Scientist: The target is UPF0102 protein DJ90_6574 from Bacillota: MRGDERKARGREAEQAAGDYLNTLGYTILKRNWRCRSGELDLIAKDGHTIVIVEVRSRSHRAAAFGTPAESITPRKIKQVRDTAAVYLHQTGQTLADVRFDVVAVTYGPEDKPTVEHIKNAF

The starting antibody Fv, with each chain numbered sequentially, is: VH: QVQLVQSGAEVKKPGASVKVSCKASGYTFTSYEMNWVRQAPGQGLEWMGDIDPKDGETQYDKKFQGRVTMTRDTSISTAYMELSRLRSDDTAVYYCARGPIDFRFVFSFDVWGQGTTVTVSS VL: DIQMTQSPSFLSASVGDRVTITCRASQGINNNLAWYQQKPEKAPKRLIYAASNLDSGVPSRFSGSGSGTEFTLTISSLQPEDFATYYCQQGYDYPFTFGQGTKLEIK

Backbone model:
Amino acid sequence: MRGDERKARGREAEQAAGDYLNTLGYTILKRNWRCRSGELDLIAKDGHTIVIVEVRSRSHRAAAFGTPAESITPRKIKQVRDTAAVYLHQTGQTLADVRFDVVAVTYGPEDKPTVEHIKNAF
Amino acid sequence: QVQLVQSGAEVKKPGASVKVSCKASGYTFTSYEMNWVRQAPGQGLEWMGDIDPKDGETQYDKKFQGRVTMTRDTSISTAYMELSRLRSDDTAVYYCARGPIDFRFVFSFDVWGQGTTVTVSS
Amino acid sequence: DIQMTQSPSFLSASVGDRVTITCRASQGINNNLAWYQQKPEKAPKRLIYAASNLDSGVPSRFSGSGSGTEFTLTISSLQPEDFATYYCQQGYDYPFTFGQGTKLEIK
């Protein structure tokens, strides 16, 4: 997949993840929140719990090459946790309950995505 | 038939360097993290660091930062660990170990090399 | 760093006994815990991942339980080939760390 197509597919996947979370009753607080430590794809709220959501997207073809949509490295997990800590500190939420979820969006031939939500993924 | 085959035993003087190789076969080399773990005689297991073979990114335990370098050659599916300024307490068996990038298996080591004994003596 | 403490460090038991080894993490690690068996002069072999999932080919007499900070490995009926050293390992955060090991001897 070329760089332009990846960016377009990535933004579509983040939108689909957000829409999905809304159907569950979550409130979307921030999208693509950034600091020097990195970027958080989605920040949502499930009741009183702050939910940091890592969004993964790929075609069925890319998944078949052994990199499934939910594939996340230990270095990425550390980056997400560190970045979340910065967000919580800057917003005065250091005592909040926090959960890290993965939302995996897989695009099929119909261009209609399937969504897998893994709560408390890491 | 997933296999990790390491280079042979080494005897080194204090102050020297050692470079251990780990050749992977039976799987897609760039789809898994490669880890290095050592074990001093009669002691437990000590994680040294990992490398992502796809992009060469590394993470080292702070204990080895500045003395360890982990590299790979994707064309021959081989990972390397180099430890410099050797001391007698670096005498150990050094293992390469494959880690899955699917967080649902946790970051743990499902396939290990046979080990490489490094002896550092004056 | 997350410290992993195993207990006991040494265990002697008879064939057929039920054996339990405990691993304690210095902070919560959810289910990010693996167990390894190591026989003399051999590489470690993973037995259990994600606290309770048995690896393929591992005998069903092995089981794991726990979450958060307290974890156990149980061998329900000890066999002669279970003589080994057992290690727990957390995969929650860098640096990945192992327990100090439990040496199991068969009487």

Colleague: All structures and changes in binding here are computed predictions, unconfirmed by measurement.

Scientist: Which better describes the light D93W variant: a stronger binder than our reference, the starting design, or a weaker one?

Colleague: A far weaker one, by prediction. Light Asp93, in CDR-L3, only grazes target Lys78 and Arg81, and with tryptophan there the antibody has no reliable pose. A small acid probably suits those positive neighbours better than a bulky, neutral ring.

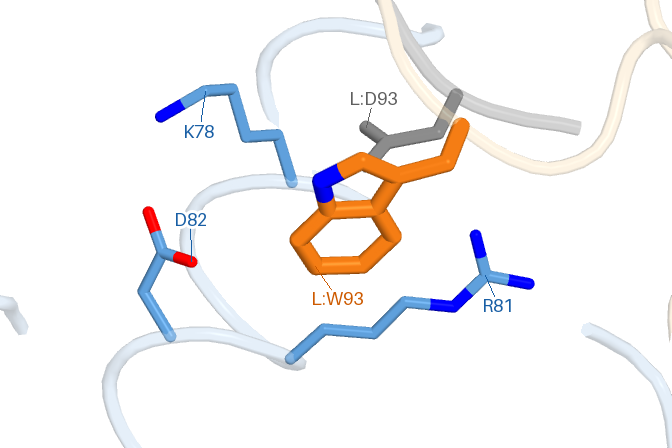
Light D93W is shown with the old side chain in gray, the new one in orange, and target Lys78, Arg81 and Asp82 in blue. Throughout, dashed lines are the polar contacts of just the one model drawn; some don't hold up in repeat predictions, and the text doesn't count them.

Scientist: Can you tell me whether heavy I101L damages the interface?

Colleague: Yes, predicted binding suffers. Heavy Ile101, in CDR-H3, rests against target Ser71 and forms a backbone-to-backbone hydrogen bond with target Ile72. Leucine keeps both and adds target Thr73, while a salt bridge to target Arg75 passes from heavy Asp50 to heavy Asp55. These contacts don't clearly explain the decline.

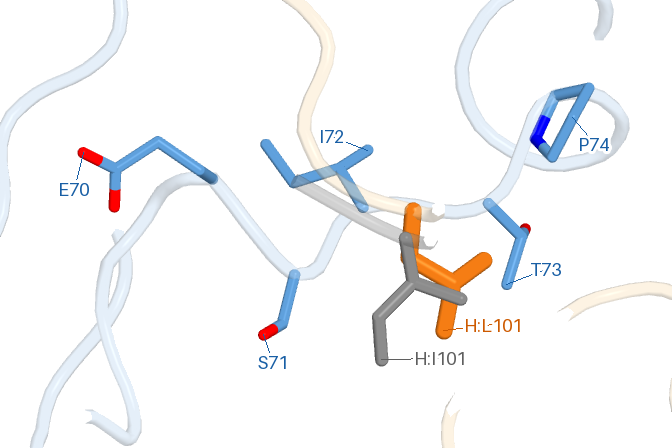
Heavy I101L is shown beside target Ser71, Ile72 and Thr73.

Scientist: Do heavy E33R, D102K and F107A together weaken the interaction?

Colleague: Yes, the modelled interaction weakens greatly. In the reference, heavy Glu33 in CDR-H1 touches target Pro74 and forms a salt bridge with target Arg75. In CDR-H3, Asp102 brushes target Glu70, and Phe107 covers target Thr73, Pro74 and Ile77. The variant cannot be placed with confidence. Repulsion between arginines and loss of the ring's packing are both plausible causes, but the effects can't be separated.

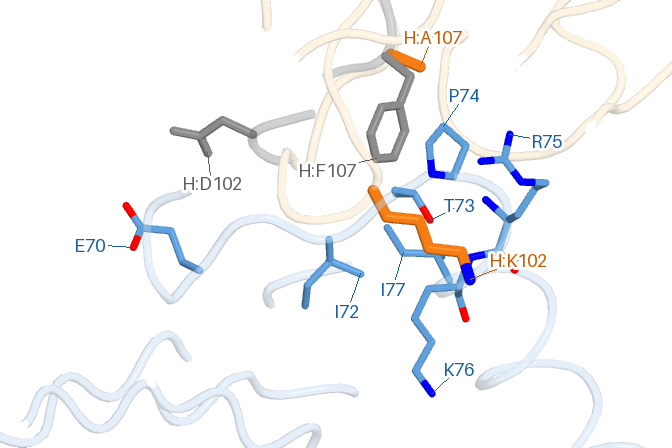
Heavy F107A and D102K are overlaid on the reference pose near target Glu70, Thr73, Pro74 and Ile77.

Scientist: Is the heavy F105G variant a stronger binder than the reference, or a weaker one?

Colleague: It is predicted to be much weaker. Heavy Phe105 has no lasting target contact in the reference, and the variant's pose is uncertain, so contacts offer no explanation. Glycine may make CDR-H3 too flexible to hold its shape.

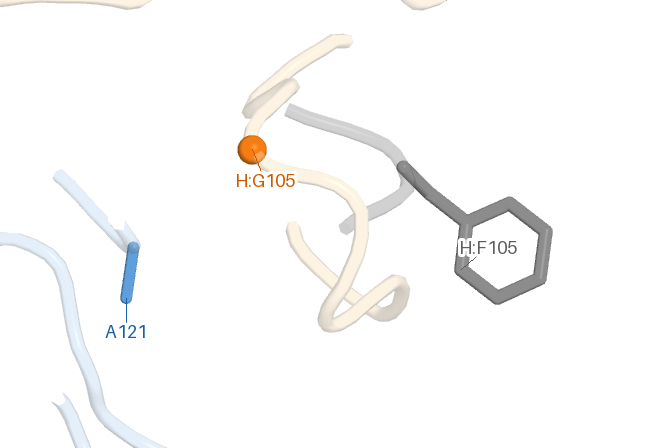
Heavy F105G is overlaid on the reference pose near target Ala121.

Scientist: Would heavy F103G with light Y94D damage the interface?

Colleague: Yes, binding is expected to suffer badly. Heavy Phe103, in CDR-H3, lies on a hydrophobic patch of target Ile72, Val102, Ile118 and Ala121. Light Tyr94, in CDR-L3, leans on target Pro74, Arg75 and Lys78. No dependable pose emerges without these rings. Lost packing is a likely reason, though neither replacement can be singled out.

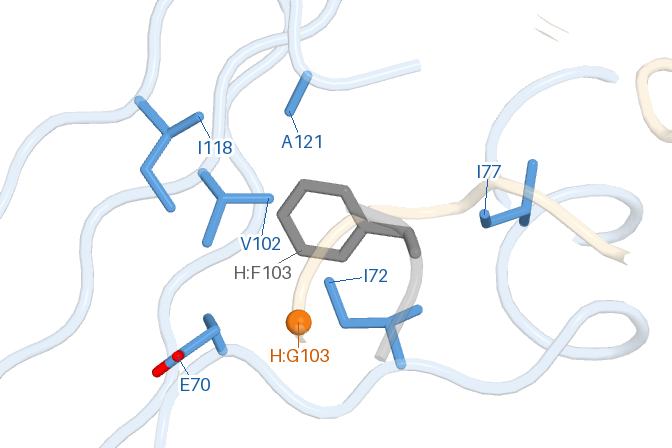
Heavy F103G is overlaid on the reference pose among target Ile72, Val102, Ile118 and Ala121.

Scientist: Does heavy F107V alone weaken the interaction?

Colleague: Yes, the prediction is a large loss. Heavy Phe107 spans target Thr73, Pro74 and Ile77, whereas the valine variant has no convincing placement. Valine is hydrophobic too, but probably too short to cover that surface as a ring does.

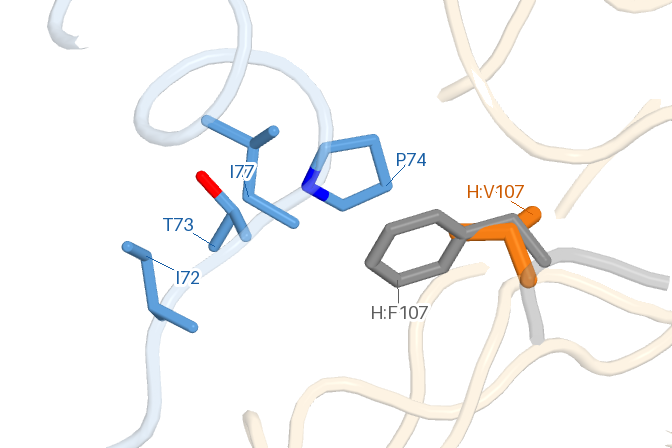
Heavy F107V is shown with target Ile72, Thr73, Pro74 and Ile77.

Scientist: Which better describes heavy E33Q with D52Y: stronger than the reference, or weaker?

Colleague: Stronger, as computed, so this variant becomes the reference. Heavy Glu33 and Asp52, the latter in CDR-H2, both give up salt bridges to target Arg75. Glutamine stays against target Pro74, and tyrosine settles on target Thr73. Heavy Ile101 also reaches that threonine, and heavy Asp55 now pairs with the arginine. Trading some clustered charge for packing may help when another acid can step in, though each replacement's share is unknown.

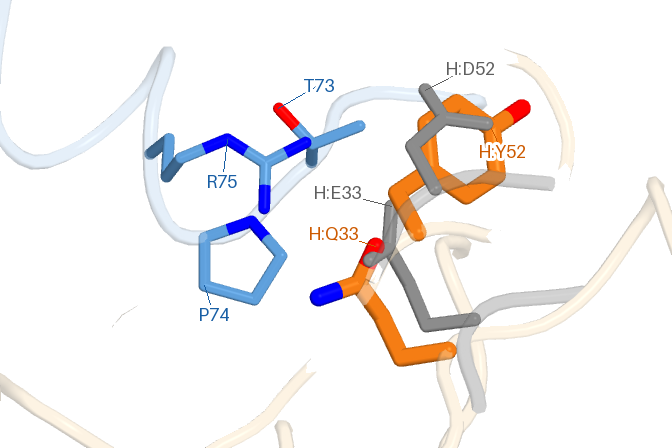
Heavy E33Q and D52Y are shown with target Thr73, Pro74 and Arg75.

Scientist: Can you tell me whether heavy I101L and F107W, with light Y94N, damage the interface?

Colleague: Yes, predicted binding drops sharply. In the reference, heavy Ile101 lies along target Ser71 to Thr73, while heavy Phe107 and light Tyr94 both meet target Pro74 and its neighbours. The variant's pose is too uncertain to describe. Leucine has already fared worse alone, tryptophan may crowd the site, and asparagine offers less surface than tyrosine, so any of them could contribute.

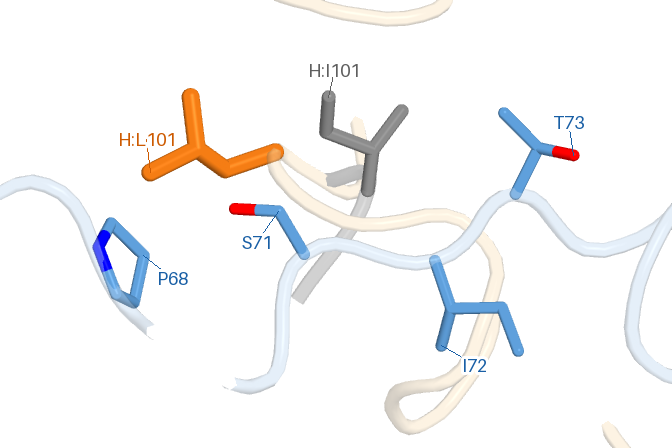
Heavy I101L is overlaid on the reference pose near target Pro68, Ser71, Ile72 and Thr73.

Scientist: Do heavy D55I, I101V and F107Y weaken the interaction?

Colleague: Yes, the computed interaction is far weaker. Isoleucine cannot keep the salt bridge from heavy Asp55, in CDR-H2, to target Arg75. Valine shortens the side chain touching target Ser71 and Thr73, and tyrosine adds a hydroxyl to the ring on target Pro74. With no trustworthy pose and the replacements made together, the cause stays open.

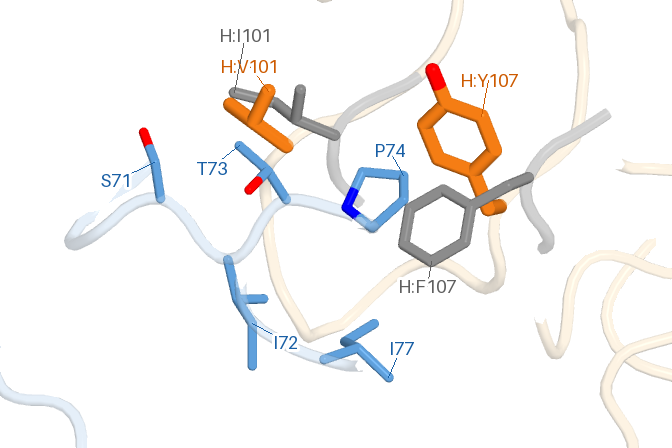
Heavy I101V and F107Y are shown with target Ser71, Ile72, Thr73, Pro74 and Ile77.

Scientist: Is heavy V106T stronger than the reference, or weaker?

Colleague: It is a stronger predicted binder, and becomes the reference. Neither valine nor threonine at this CDR-H3 position touches the target consistently, so contacts don't account for the gain. A polar side chain of similar size might suit the loop's surroundings better.

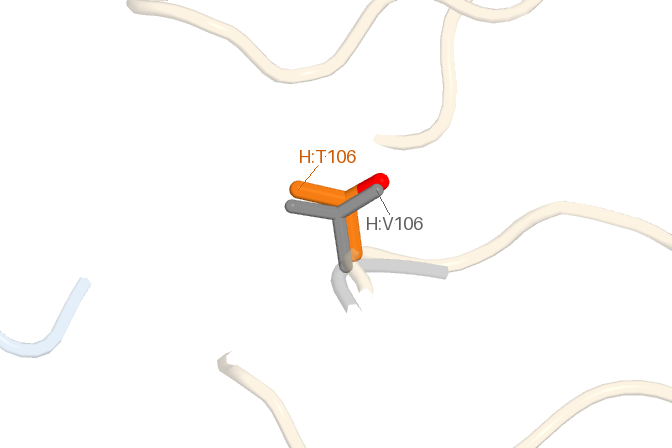
Heavy V106T is shown with no target residue near enough to draw.

Scientist: Would heavy P100L, I101M and F107Y damage the interface?

Colleague: No, binding is expected to benefit, and this variant is now the reference. The pose shifts. Heavy Leu100, like the proline before it, makes no stable contact. Heavy Met101 lies across target Thr73, Pro74 and Ile77, giving up isoleucine's contact with target Ser71 and its backbone hydrogen bond to target Ile72. Heavy Tyr107 keeps target Pro74 but leaves target Ile77.

Meanwhile, heavy Phe103 comes away from target Glu70, Ile72 and Val102, and heavy Phe105 moves onto target Ile72, Val102 and Ile118. Removing proline may let CDR-H3 rearrange around the flexible methionine, but the gain belongs to the combination.

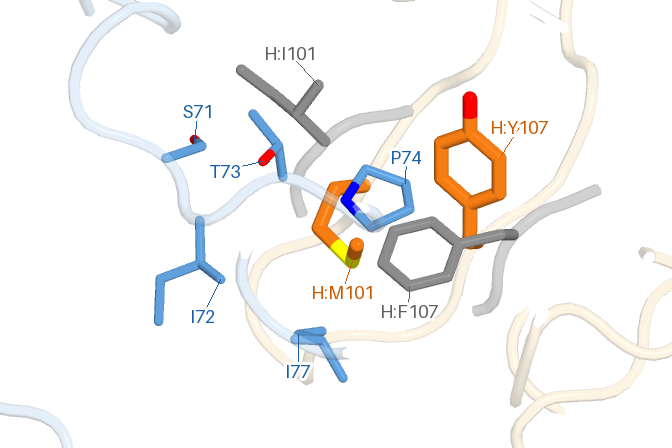
Heavy I101M and F107Y are shown with target Ser71, Ile72, Thr73, Pro74 and Ile77.

Scientist: Do heavy S31T and F105Y weaken the interaction?

Colleague: No, the modelled interaction is essentially unaffected, and the reference stays. Heavy Ser31, in CDR-H1, rests on target Pro68, which threonine only skims. Heavy Tyr105 covers target Ile72, Val102, Ile118 and Ala121 just as phenylalanine does, suggesting that this patch accepts either ring.

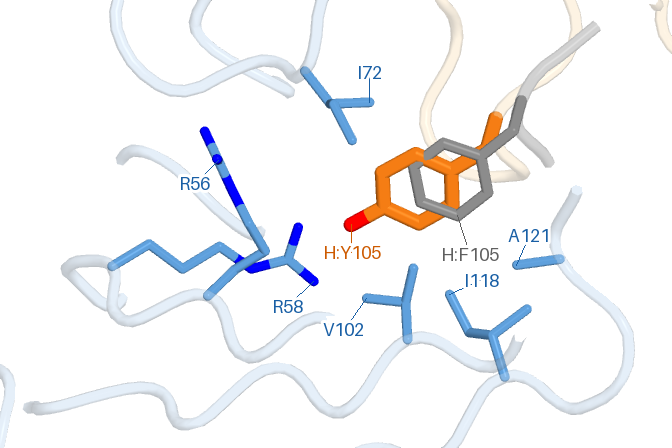
Heavy F105Y is shown with target Ile72, Val102, Ile118 and Ala121.

Scientist: Which better describes heavy D55K: a stronger binder or a weaker one?

Colleague: Neither; it is predicted to bind about equally, so the reference keeps aspartate. Lysine loses the salt bridge to target Arg75 and finds no regular partner. However, heavy Glu57 forms its own salt bridge with that arginine, and heavy Thr58 adds a backbone hydrogen bond to it. These neighbours probably compensate for the charge reversal.

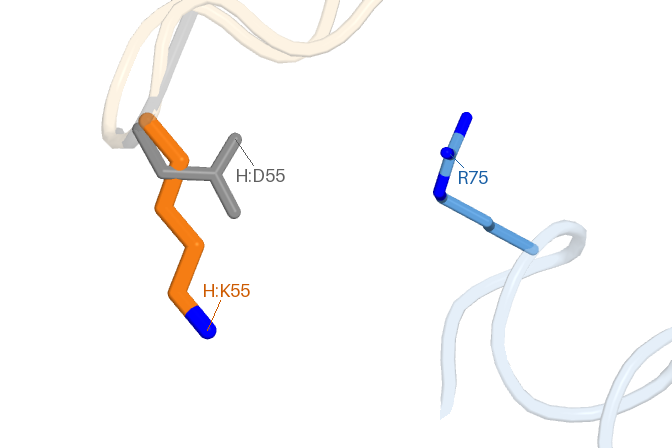
Heavy D55K is shown with target Arg75.

Scientist: Can you tell me whether heavy D55E and R104S, with light F96L, damage the interface?

Colleague: Yes, computed binding suffers. Heavy Glu55 drops the salt bridge to target Arg75, and heavy Glu57 again takes over. Heavy Arg104, in CDR-H3, only brushes target Ile118 and Ala121, and serine brushes just the latter. Light Phe96, in CDR-L3, sits against target Pro74, but leucine loses that contact, as does heavy Gln33. Uncovering the proline may be the cost, though no variant isolates it.

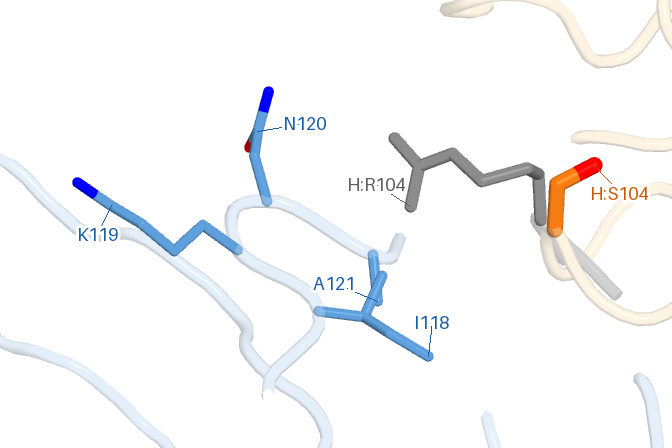
Heavy R104S is shown with target Ile118, Lys119, Asn120 and Ala121.

Scientist: Which design comes out best overall?

Colleague: The one carrying heavy E33Q, D52Y, P100L, I101M, V106T and F107Y, with the light chain unchanged. It is predicted to bind far better than the start, through a confidently modelled interface. Its sequence is: VH: QVQLVQSGAEVKKPGASVKVSCKASGYTFTSYQMNWVRQAPGQGLEWMGDIYPKDGETQYDKKFQGRVTMTRDTSISTAYMELSRLRSDDTAVYYCARGLMDFRFTYSFDVWGQGTTVTVSS VL: DIQMTQSPSFLSASVGDRVTITCRASQGINNNLAWYQQKPEKAPKRLIYAASNLDSGVPSRFSGSGSGTEFTLTISSLQPEDFATYYCQQGYDYPFTFGQGTKLEIK

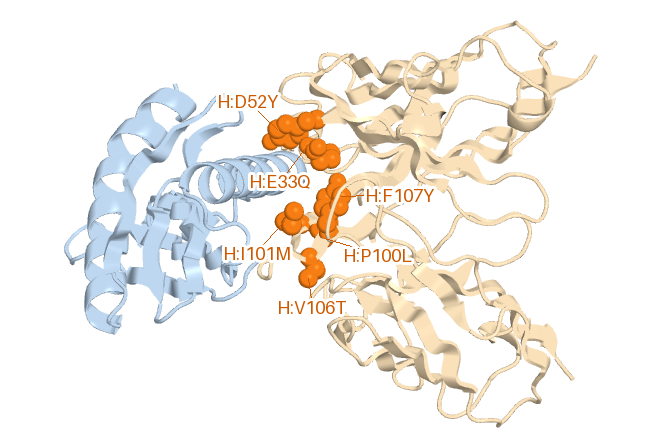
The whole final complex is shown with the target in pale blue, the binder in pale orange, and side chains that differ from the start as orange spheres.

Scientist: So what does this target want from a binder?

Colleague: The predictions favor broad packing around target Pro74, supplied by heavy Gln33, a long, flexible heavy Met101, and the rings of heavy Tyr107, light Tyr94 and light Phe96. Heavy Tyr52 extends that cover to target Thr73, while heavy Ser31 and Tyr32 meet target Pro68. They also favor an aromatic ring on target Ile72, Val102, Ile118 and Ala121, where phenylalanine or tyrosine at heavy position 105 serves in the final pose.

For the target's arginines, they favor nearby acids. Target Arg75 pairs with heavy Asp55 or Glu57. Target Arg81 pairs with light Asp93 in the final design, alongside packing and a backbone hydrogen bond from light Tyr92.

They argue against tryptophan at light position 93 and, in the heavy chain, leucine at 101, glycine at 105 or a small side chain at 107. Every variant that replaces an aromatic residue with a nonaromatic one fares worse. Finally, they favor judging CDR-H3 as a whole, since heavy F107Y appears in both a large loss and a gain, and heavy V106T helps without any lasting contact of its own.